Interviewer: The target is ribosome-binding factor A from Gammaproteobacteria.

Target sequence: MNKIEDLLHKEIANIFVTRIDNQDIKNNVTITDIKVSKDIRSAIVYFTTLQNNYKKIELSINALKSTIKFYLSKNVHLKRIPDLKFIHDDTVLKGQRINKLLDSLK

Starting minibinder: SLFIRFVRRLVRVVRRAVRRRRRRFTVIIEAEPLSSRLRRVNVRIFRVDGGRRRLIFFQRFYQFASSDSSPVFRFRIVN

A model of the two together, with the target as the first chain:
């Protein structure tokens, strides 16, 4: 469990809800995970959607990364706010992530 | 709503995953409002050995809602 990752996960989702006016994003996106580099310079934000064509949403979300970083800098008190990259990941909804976890247990 | 459809699909995926296992698991999926437009979904998976539960997986999702309605629900899955 990474406290910085938990903080950024919640706050990124809150920024989307409160500051972003794109309805395709607001109606269709679930933030599923975040991985922050050890030096906190970069973060990968994983999202999924029930829409078939996720690529338009992926482009739209990544076009907002500087805006989201700006609001993060106002809302969270970290030494550094990471650069963001949004990547589509449907492995949870397809079950691969859960199966991989359960397969790894003894 | 799209929120409910996401959670129902997640429940279906998790139920299928644990039913295929010989080991005993209990899964709790909870969804709750944080605000009028933001929902939090928690997935907890416990391994069950001799009547005891151990948390082996925790994942939190944040989902945007298009409406002010805010269902609260909890699913318990036992294999």

Designer: All structures and binding changes here are a computational model's predictions, not experimental observations.

Interviewer: What does the first step, I45->V in the binder's second strand, do?

Designer: It is predicted to be neutral. Valine is one carbon smaller but still reaches target I98, so that carbon seems dispensable. The starting design remains the reference.

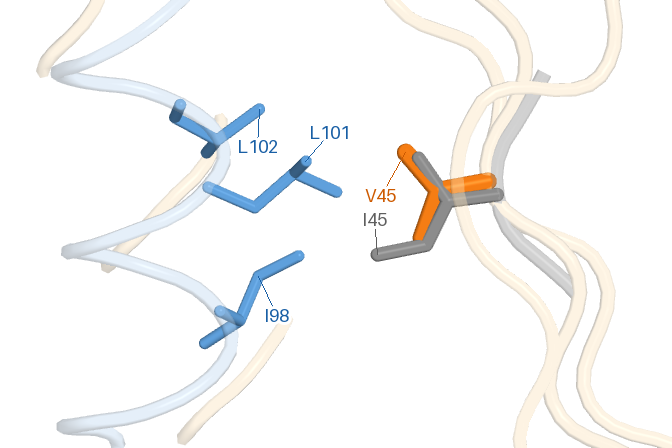
I45->V near target I98, L101 and L102, with the old side chain gray, the new one orange and target residues blue. These views use one predicted model apiece and draw its polar contacts as dashes; some don't hold up in repeat predictions, and the text doesn't count them.

Interviewer: What about A17->G in the binder's helix, with F57->W and F58->R in its third strand?

Designer: The set is predicted to be beneficial and becomes the reference. Binder F57 touches target L101, while the larger tryptophan covers both I98 and L101. That extra nonpolar burial may help, though no substitution is isolated. Binder position 17 only grazes the target, and 58 makes no lasting contact, before or after.

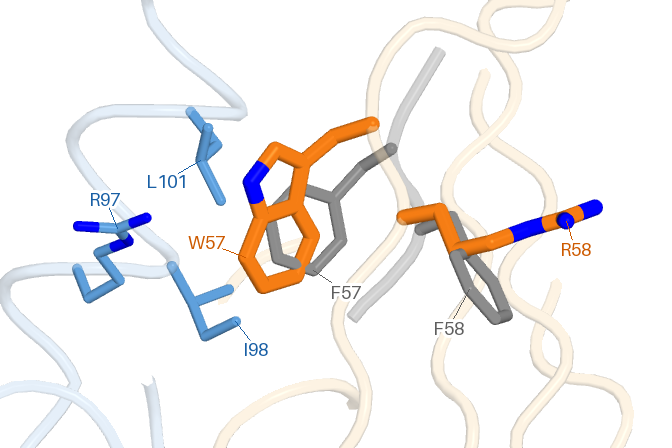
F57->W and F58->R near target R97, I98 and L101.

Interviewer: And L34->V, in a binder loop?

Designer: That is predicted to be deleterious, so leucine stays. Both side chains just brush target K10, and the contacts don't explain the loss.

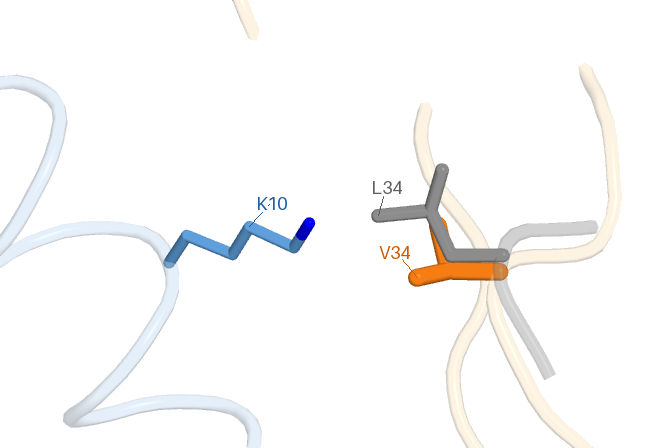
L34->V beside target K10.

Interviewer: How do F6->T, R22->K and F64->Y fare together?

Designer: They are predicted to be strongly deleterious. Binder F64, in the third strand, lies against target A13, F16, V17, K26, V29 and I31; tyrosine keeps only V17 and K26. Its hydroxyl may suit this largely nonpolar site poorly. But T6 in the binder's helix also loses target T30, so the cause is uncertain. Binder position 22 stays off the interface.

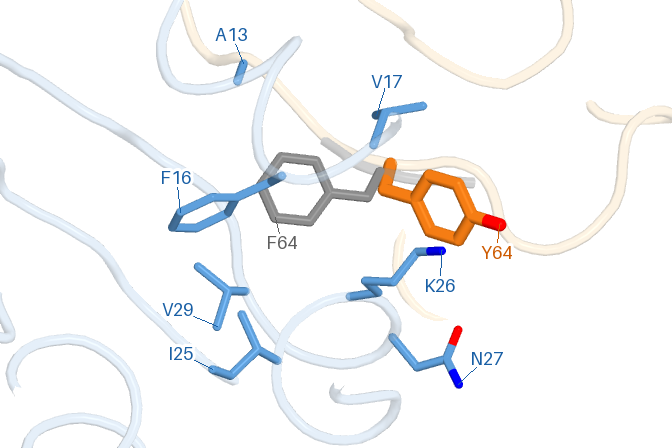
F64->Y with target A13, F16, V17, K26 and V29.

Interviewer: Next come L10->V and V18->F in the helix, with R37->V in a loop.

Designer: The prediction is deleterious. Binder V37 keeps target V17 and removes a positive charge near target K26, which ought to help. However, binder V10 loses a faint contact with target V92, and binder F18 reaches only target L102, as valine does. Either helix change could outweigh the charge relief.

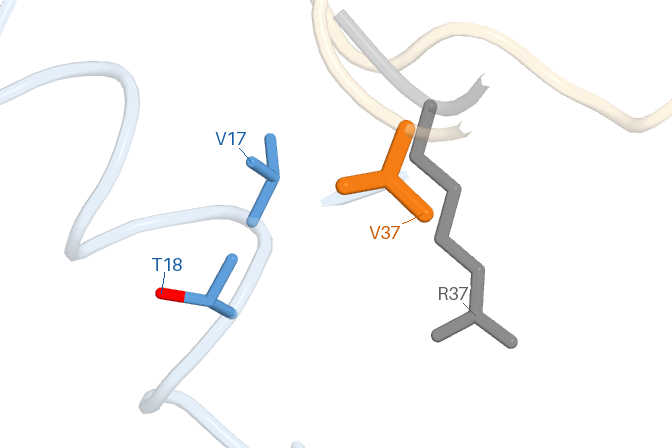
R37->V near target V17 and T18.

Interviewer: What happens with R23->H, R37->L and Q63->G?

Designer: This combination is predicted to be beneficial, and all three carry forward. Binder L37 retains target V17 without arginine's likely repulsion from target K26. In another binder loop, H23 begins to skim target L105. G63, in the binder's third strand, gives up a hydrogen bond to target T30, so the design can evidently spare that bond. The credit can't be divided among them.

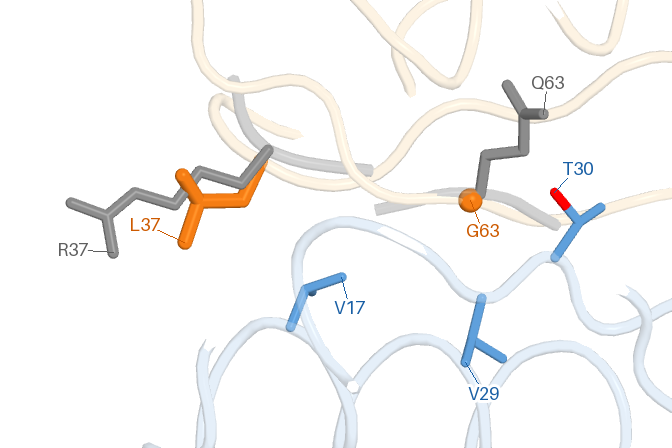
R37->L and Q63->G near target V17, V29 and T30.

Interviewer: And L2->G, at the start of the helix?

Designer: It is predicted to be beneficial, giving a new reference. Leucine rests against the polar target N28, whereas glycine only grazes target N27 and L50. Meanwhile binder F64 regains target A13, F16 and I31. Removing bulk at this edge may let the binder settle better.

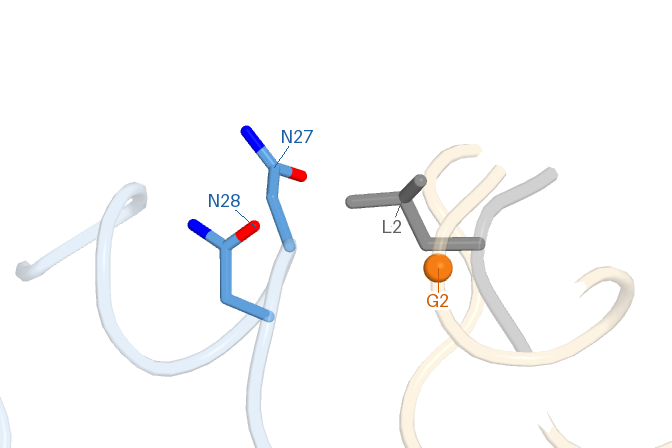
L2->G near target N27 and N28.

Interviewer: Suppose we combine L10->H, V18->A and A31->I.

Designer: That is predicted to be strongly deleterious, and the binder can no longer be placed reliably. In the reference, binder L10 lightly contacts target V92 and L93, binder V18 lightly contacts target L102, and A31 in the binder's first strand has no stable target partner. With so little interface involved, the substitutions may disturb the binder's own fold.

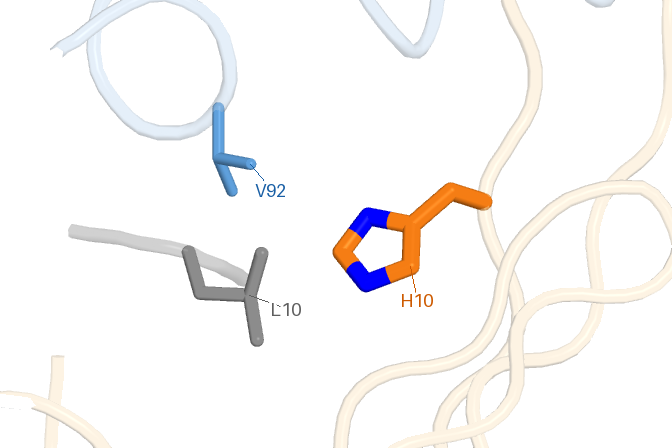
L10->H laid onto the reference's pose, near target V92.

Interviewer: What does F6->T do alone?

Designer: It is predicted to be neutral, and the reference stands. Binder F6 touches target T30, T48 and L93; threonine keeps T30 and L93. The ring seems optional here, which points toward F64->Y in the earlier trio, although that was a different reference.

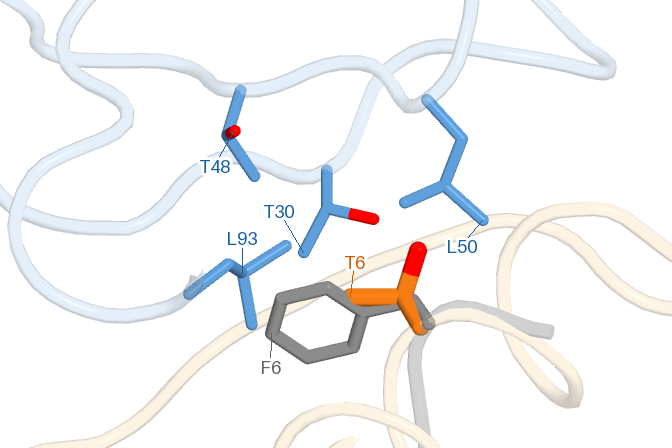
F6->T with target T30, T48, L50 and L93.

Interviewer: How about F6->H, F25->L and R60->K?

Designer: Together they are predicted to be strongly deleterious. Binder H6 adds hydrogen bonds to target T30 and the backbone of L50, but binder R9 and V13 leave target L93, suggesting a displaced helix. In the binder's strands, L25 keeps target L102 but loses L105, and K60 lacks arginine's salt bridge to target D6. Any of these losses could outweigh the new bonds.

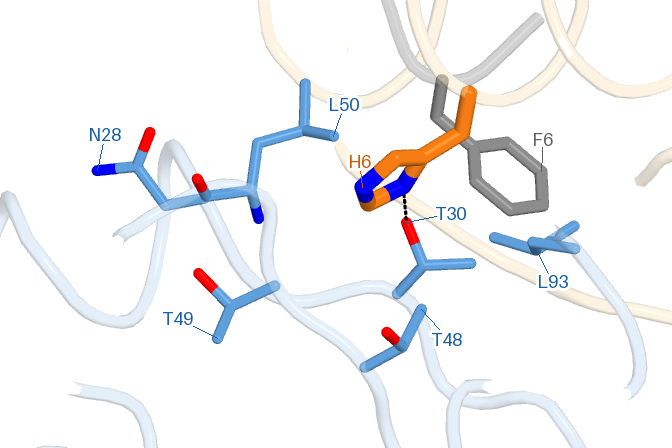
F6->H with target T30, T48, T49, L50 and L93.

Interviewer: Now take L10->N, with I56->F and F61->I in the third strand.

Designer: The result is predicted to be strongly deleterious, with no trustworthy binding arrangement to inspect. In the reference, binder I56 meets target L105, and binder F61 covers target T32 and V92. Reshaping those side chains may spoil the fit, or the polar asparagine may unsettle the binder's helix.

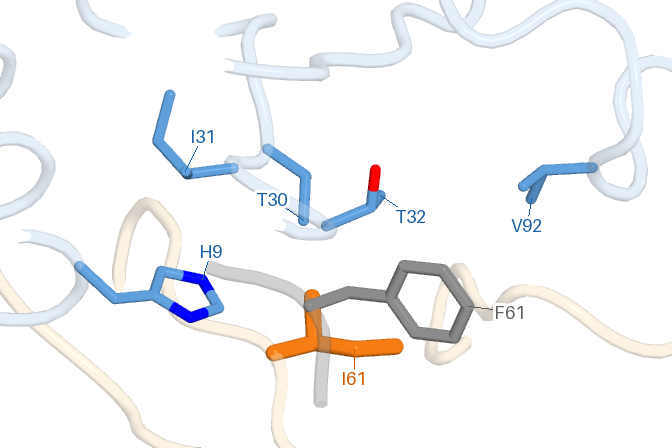
F61->I near target T30, I31, T32 and V92.

Interviewer: And R47->L, Q59->P and F61->L?

Designer: Strongly deleterious is the prediction here too. Binder Q59 hydrogen-bonds to the backbone of target T32. Proline loses that bond and, lacking a backbone NH, generally fits strands poorly. Binder L61 holds target T32 but loses V92, while binder position 47 skims target L105 either way. Damage to the third strand is a plausible cause.

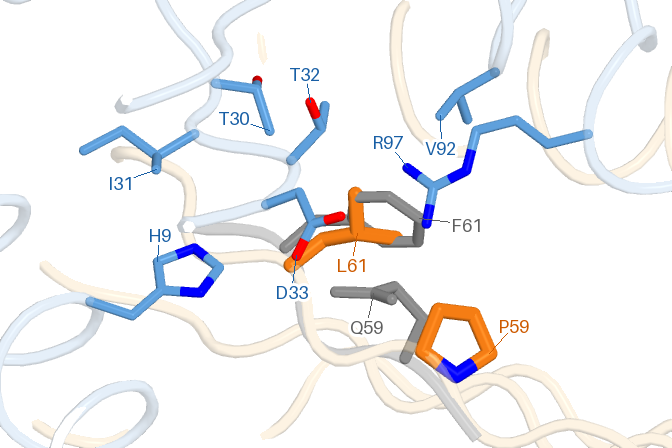
F61->L and Q59->P near target I31, T32, D33 and V92.

Interviewer: What about V18->A by itself?

Designer: It is predicted to be deleterious. Both residues only brush target L102, yet the distant binder F64 loses target A13, F16 and I31. Valine may help position the helix, though the local contacts don't show how.

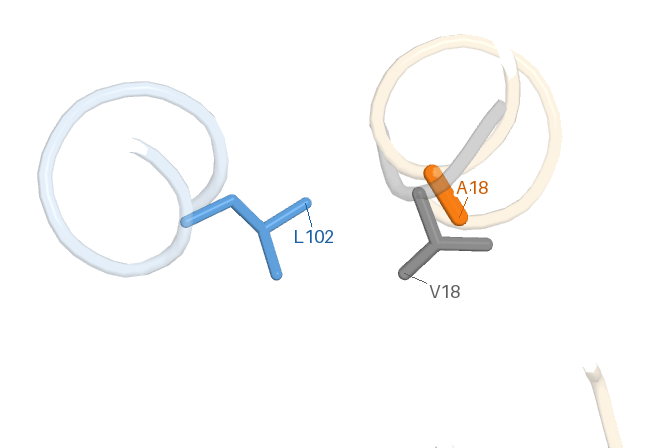
V18->A beside target L102.

Interviewer: How do R21->K, L34->V and F64->L compare with the reference?

Designer: They are predicted to be neutral overall and aren't adopted. In its loop, binder K21 loses arginine's hydrogen bond to target N99 but keeps the L102 contact and the salt bridge to D103. Binder L64 retains target V17 and K26, trading A13, F16 and I31 for N27. Binder V34 sits more firmly against target K10. Since that substitution is unfavorable alone in an earlier reference, context or compensation may matter.

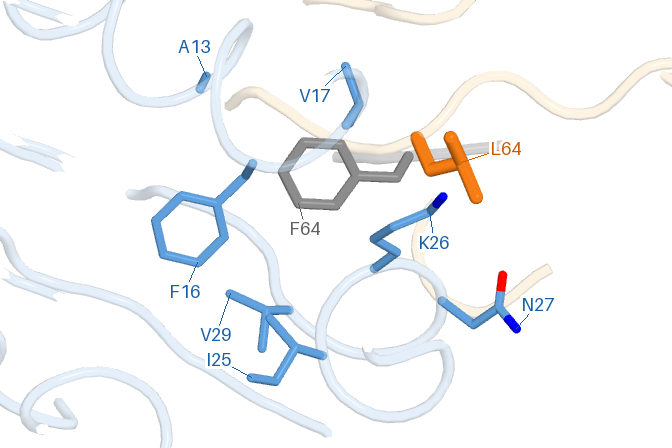
F64->L with target A13, F16, V17, K26 and N27.

Interviewer: And F6->L?

Designer: That substitution is predicted to be deleterious. Leucine keeps target T30 and L93 and loses T48, just as the tolerated threonine does, so those contacts don't explain the difference. Binder R9 also slips off target L93. Being nonpolar is apparently not enough here.

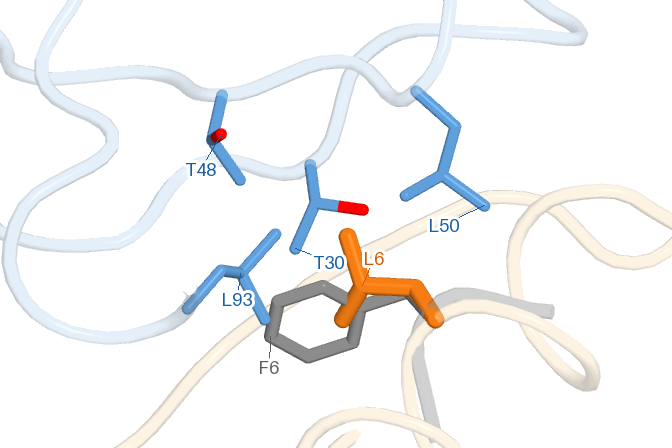
F6->L with target T30, T48, L50 and L93.

Interviewer: What follows from R5->I, F6->A and R47->N?

Designer: The trio is predicted to be deleterious. Binder I5 keeps target L50, and N47 in the binder's second strand draws closer to target L105. Binder A6, though, makes only glancing contacts where the ring rested on target T30, T48 and L93, and binder V13 loses L93. Alanine may be too small to support the helix, but it isn't isolated.

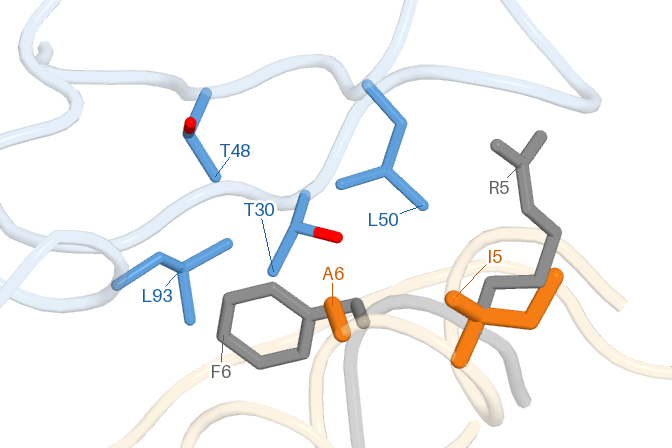
F6->A and R5->I near target T30, T48, L50 and L93.

Interviewer: R5->E reverses a charge on the helix. What is its effect?

Designer: The effect is predicted to be neutral, so arginine remains. Both residues lie against target L50, probably through their carbon chains, and charge seems to matter little. Binder F64 loses target A13 and F16 even here, so those contacts are a poor guide to the outcome.

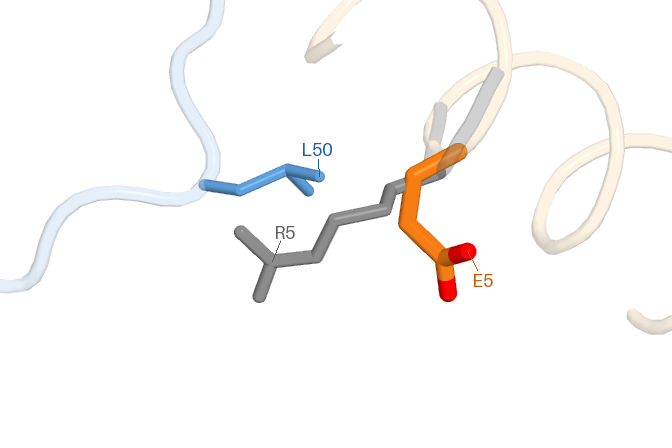
R5->E beside target L50.

Interviewer: What if F6->H comes with L38->A and Q59->L?

Designer: That is predicted to be strongly deleterious. L38, in the binder's second strand, covers target A13, N14 and V17, while alanine holds none of them. Binder L59 exchanges the hydrogen bond to target T32 for contact with V92. Binder H6 makes its hydrogen bonds again, and binder R9 and V13 again leave target L93. That repetition casts suspicion on histidine without separating it from the other losses.

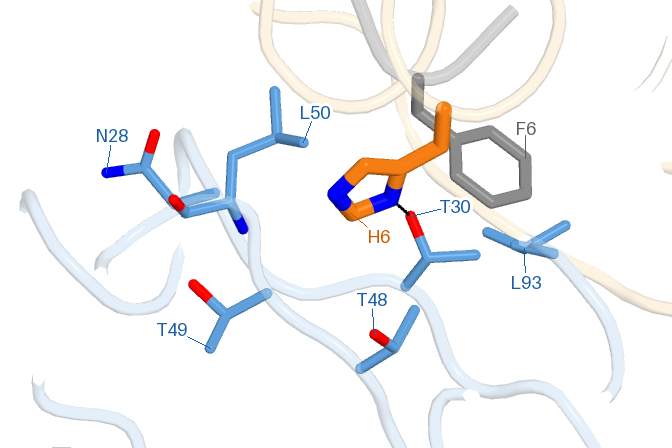
F6->H with target N28, T30, T48, L50 and L93.

Interviewer: And R21->T, L38->I and F64->L?

Designer: These are predicted to be strongly deleterious. Binder T21 is too short to keep the salt bridge to target D103 and the hydrogen bond to N99. Binder I38 loses target A13, and binder L64 retains only target V17. Since F64->L also appears in a neutral set, I suspect the other two, or the thinning of neighboring contacts at once.

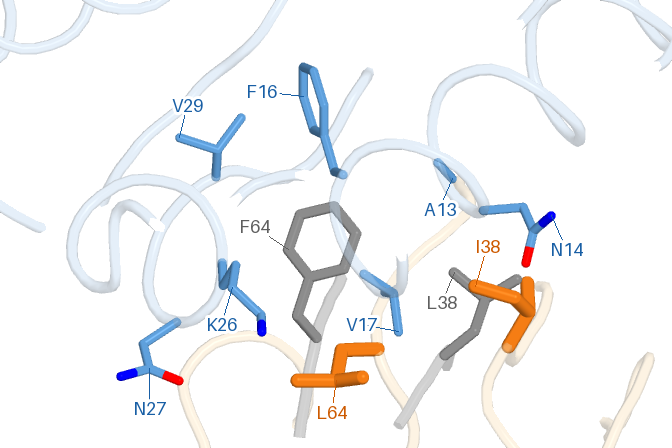
F64->L and L38->I near target A13, N14, F16, V17 and K26.

Interviewer: Which design comes out best?

Designer: The reference set by L2->G, which also carries A17->G, R23->H, R37->L, F57->W, F58->R and Q63->G. Together these are predicted to be strongly beneficial relative to the start, and the modelled interface is a confident one.

Final sequence: SGFIRFVRRLVRVVRRGVRRRRHRFTVIIEAEPLSSLLRRVNVRIFRVDGGRRRLIWRQRFYGFASSDSSPVFRFRIVN

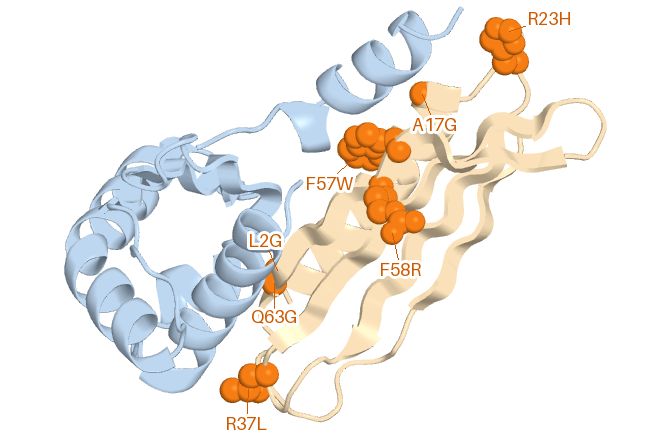
The whole final complex, with the target pale blue, the binder pale orange and side chains that differ from the start as orange spheres.

Interviewer: So what does this target want from a binder?

Designer: The predictions favor nonpolar cover for two patches, though much of the evidence comes from combined substitutions. Around target A13, F16 and V17, they favor binder L38 and F64, with leucine tolerable at 64 in one combination. Along target I98, L101, L102 and L105, they favor binder V14, F25, I56 and W57.

The binder's third strand supplies polar anchors: Y62 pairs with the backbone of target I31, Q59 bonds to that of T32, and R60 meets target D6, while binder F61 covers target T32 and V92. Binder position 21 appears to need a long, positive side chain for target D103.

On the binder's helix, the predictions favor glycine at 2, phenylalanine or threonine at 6 against target T30 and L93, and keeping L10 and V18 despite their slight contacts. They argue against leucine at binder position 6 and, less directly, against histidine or alanine there, polar residues at 10, alanine at 38, proline at 59, tyrosine at 64 and a positive charge at 37 beside target K26.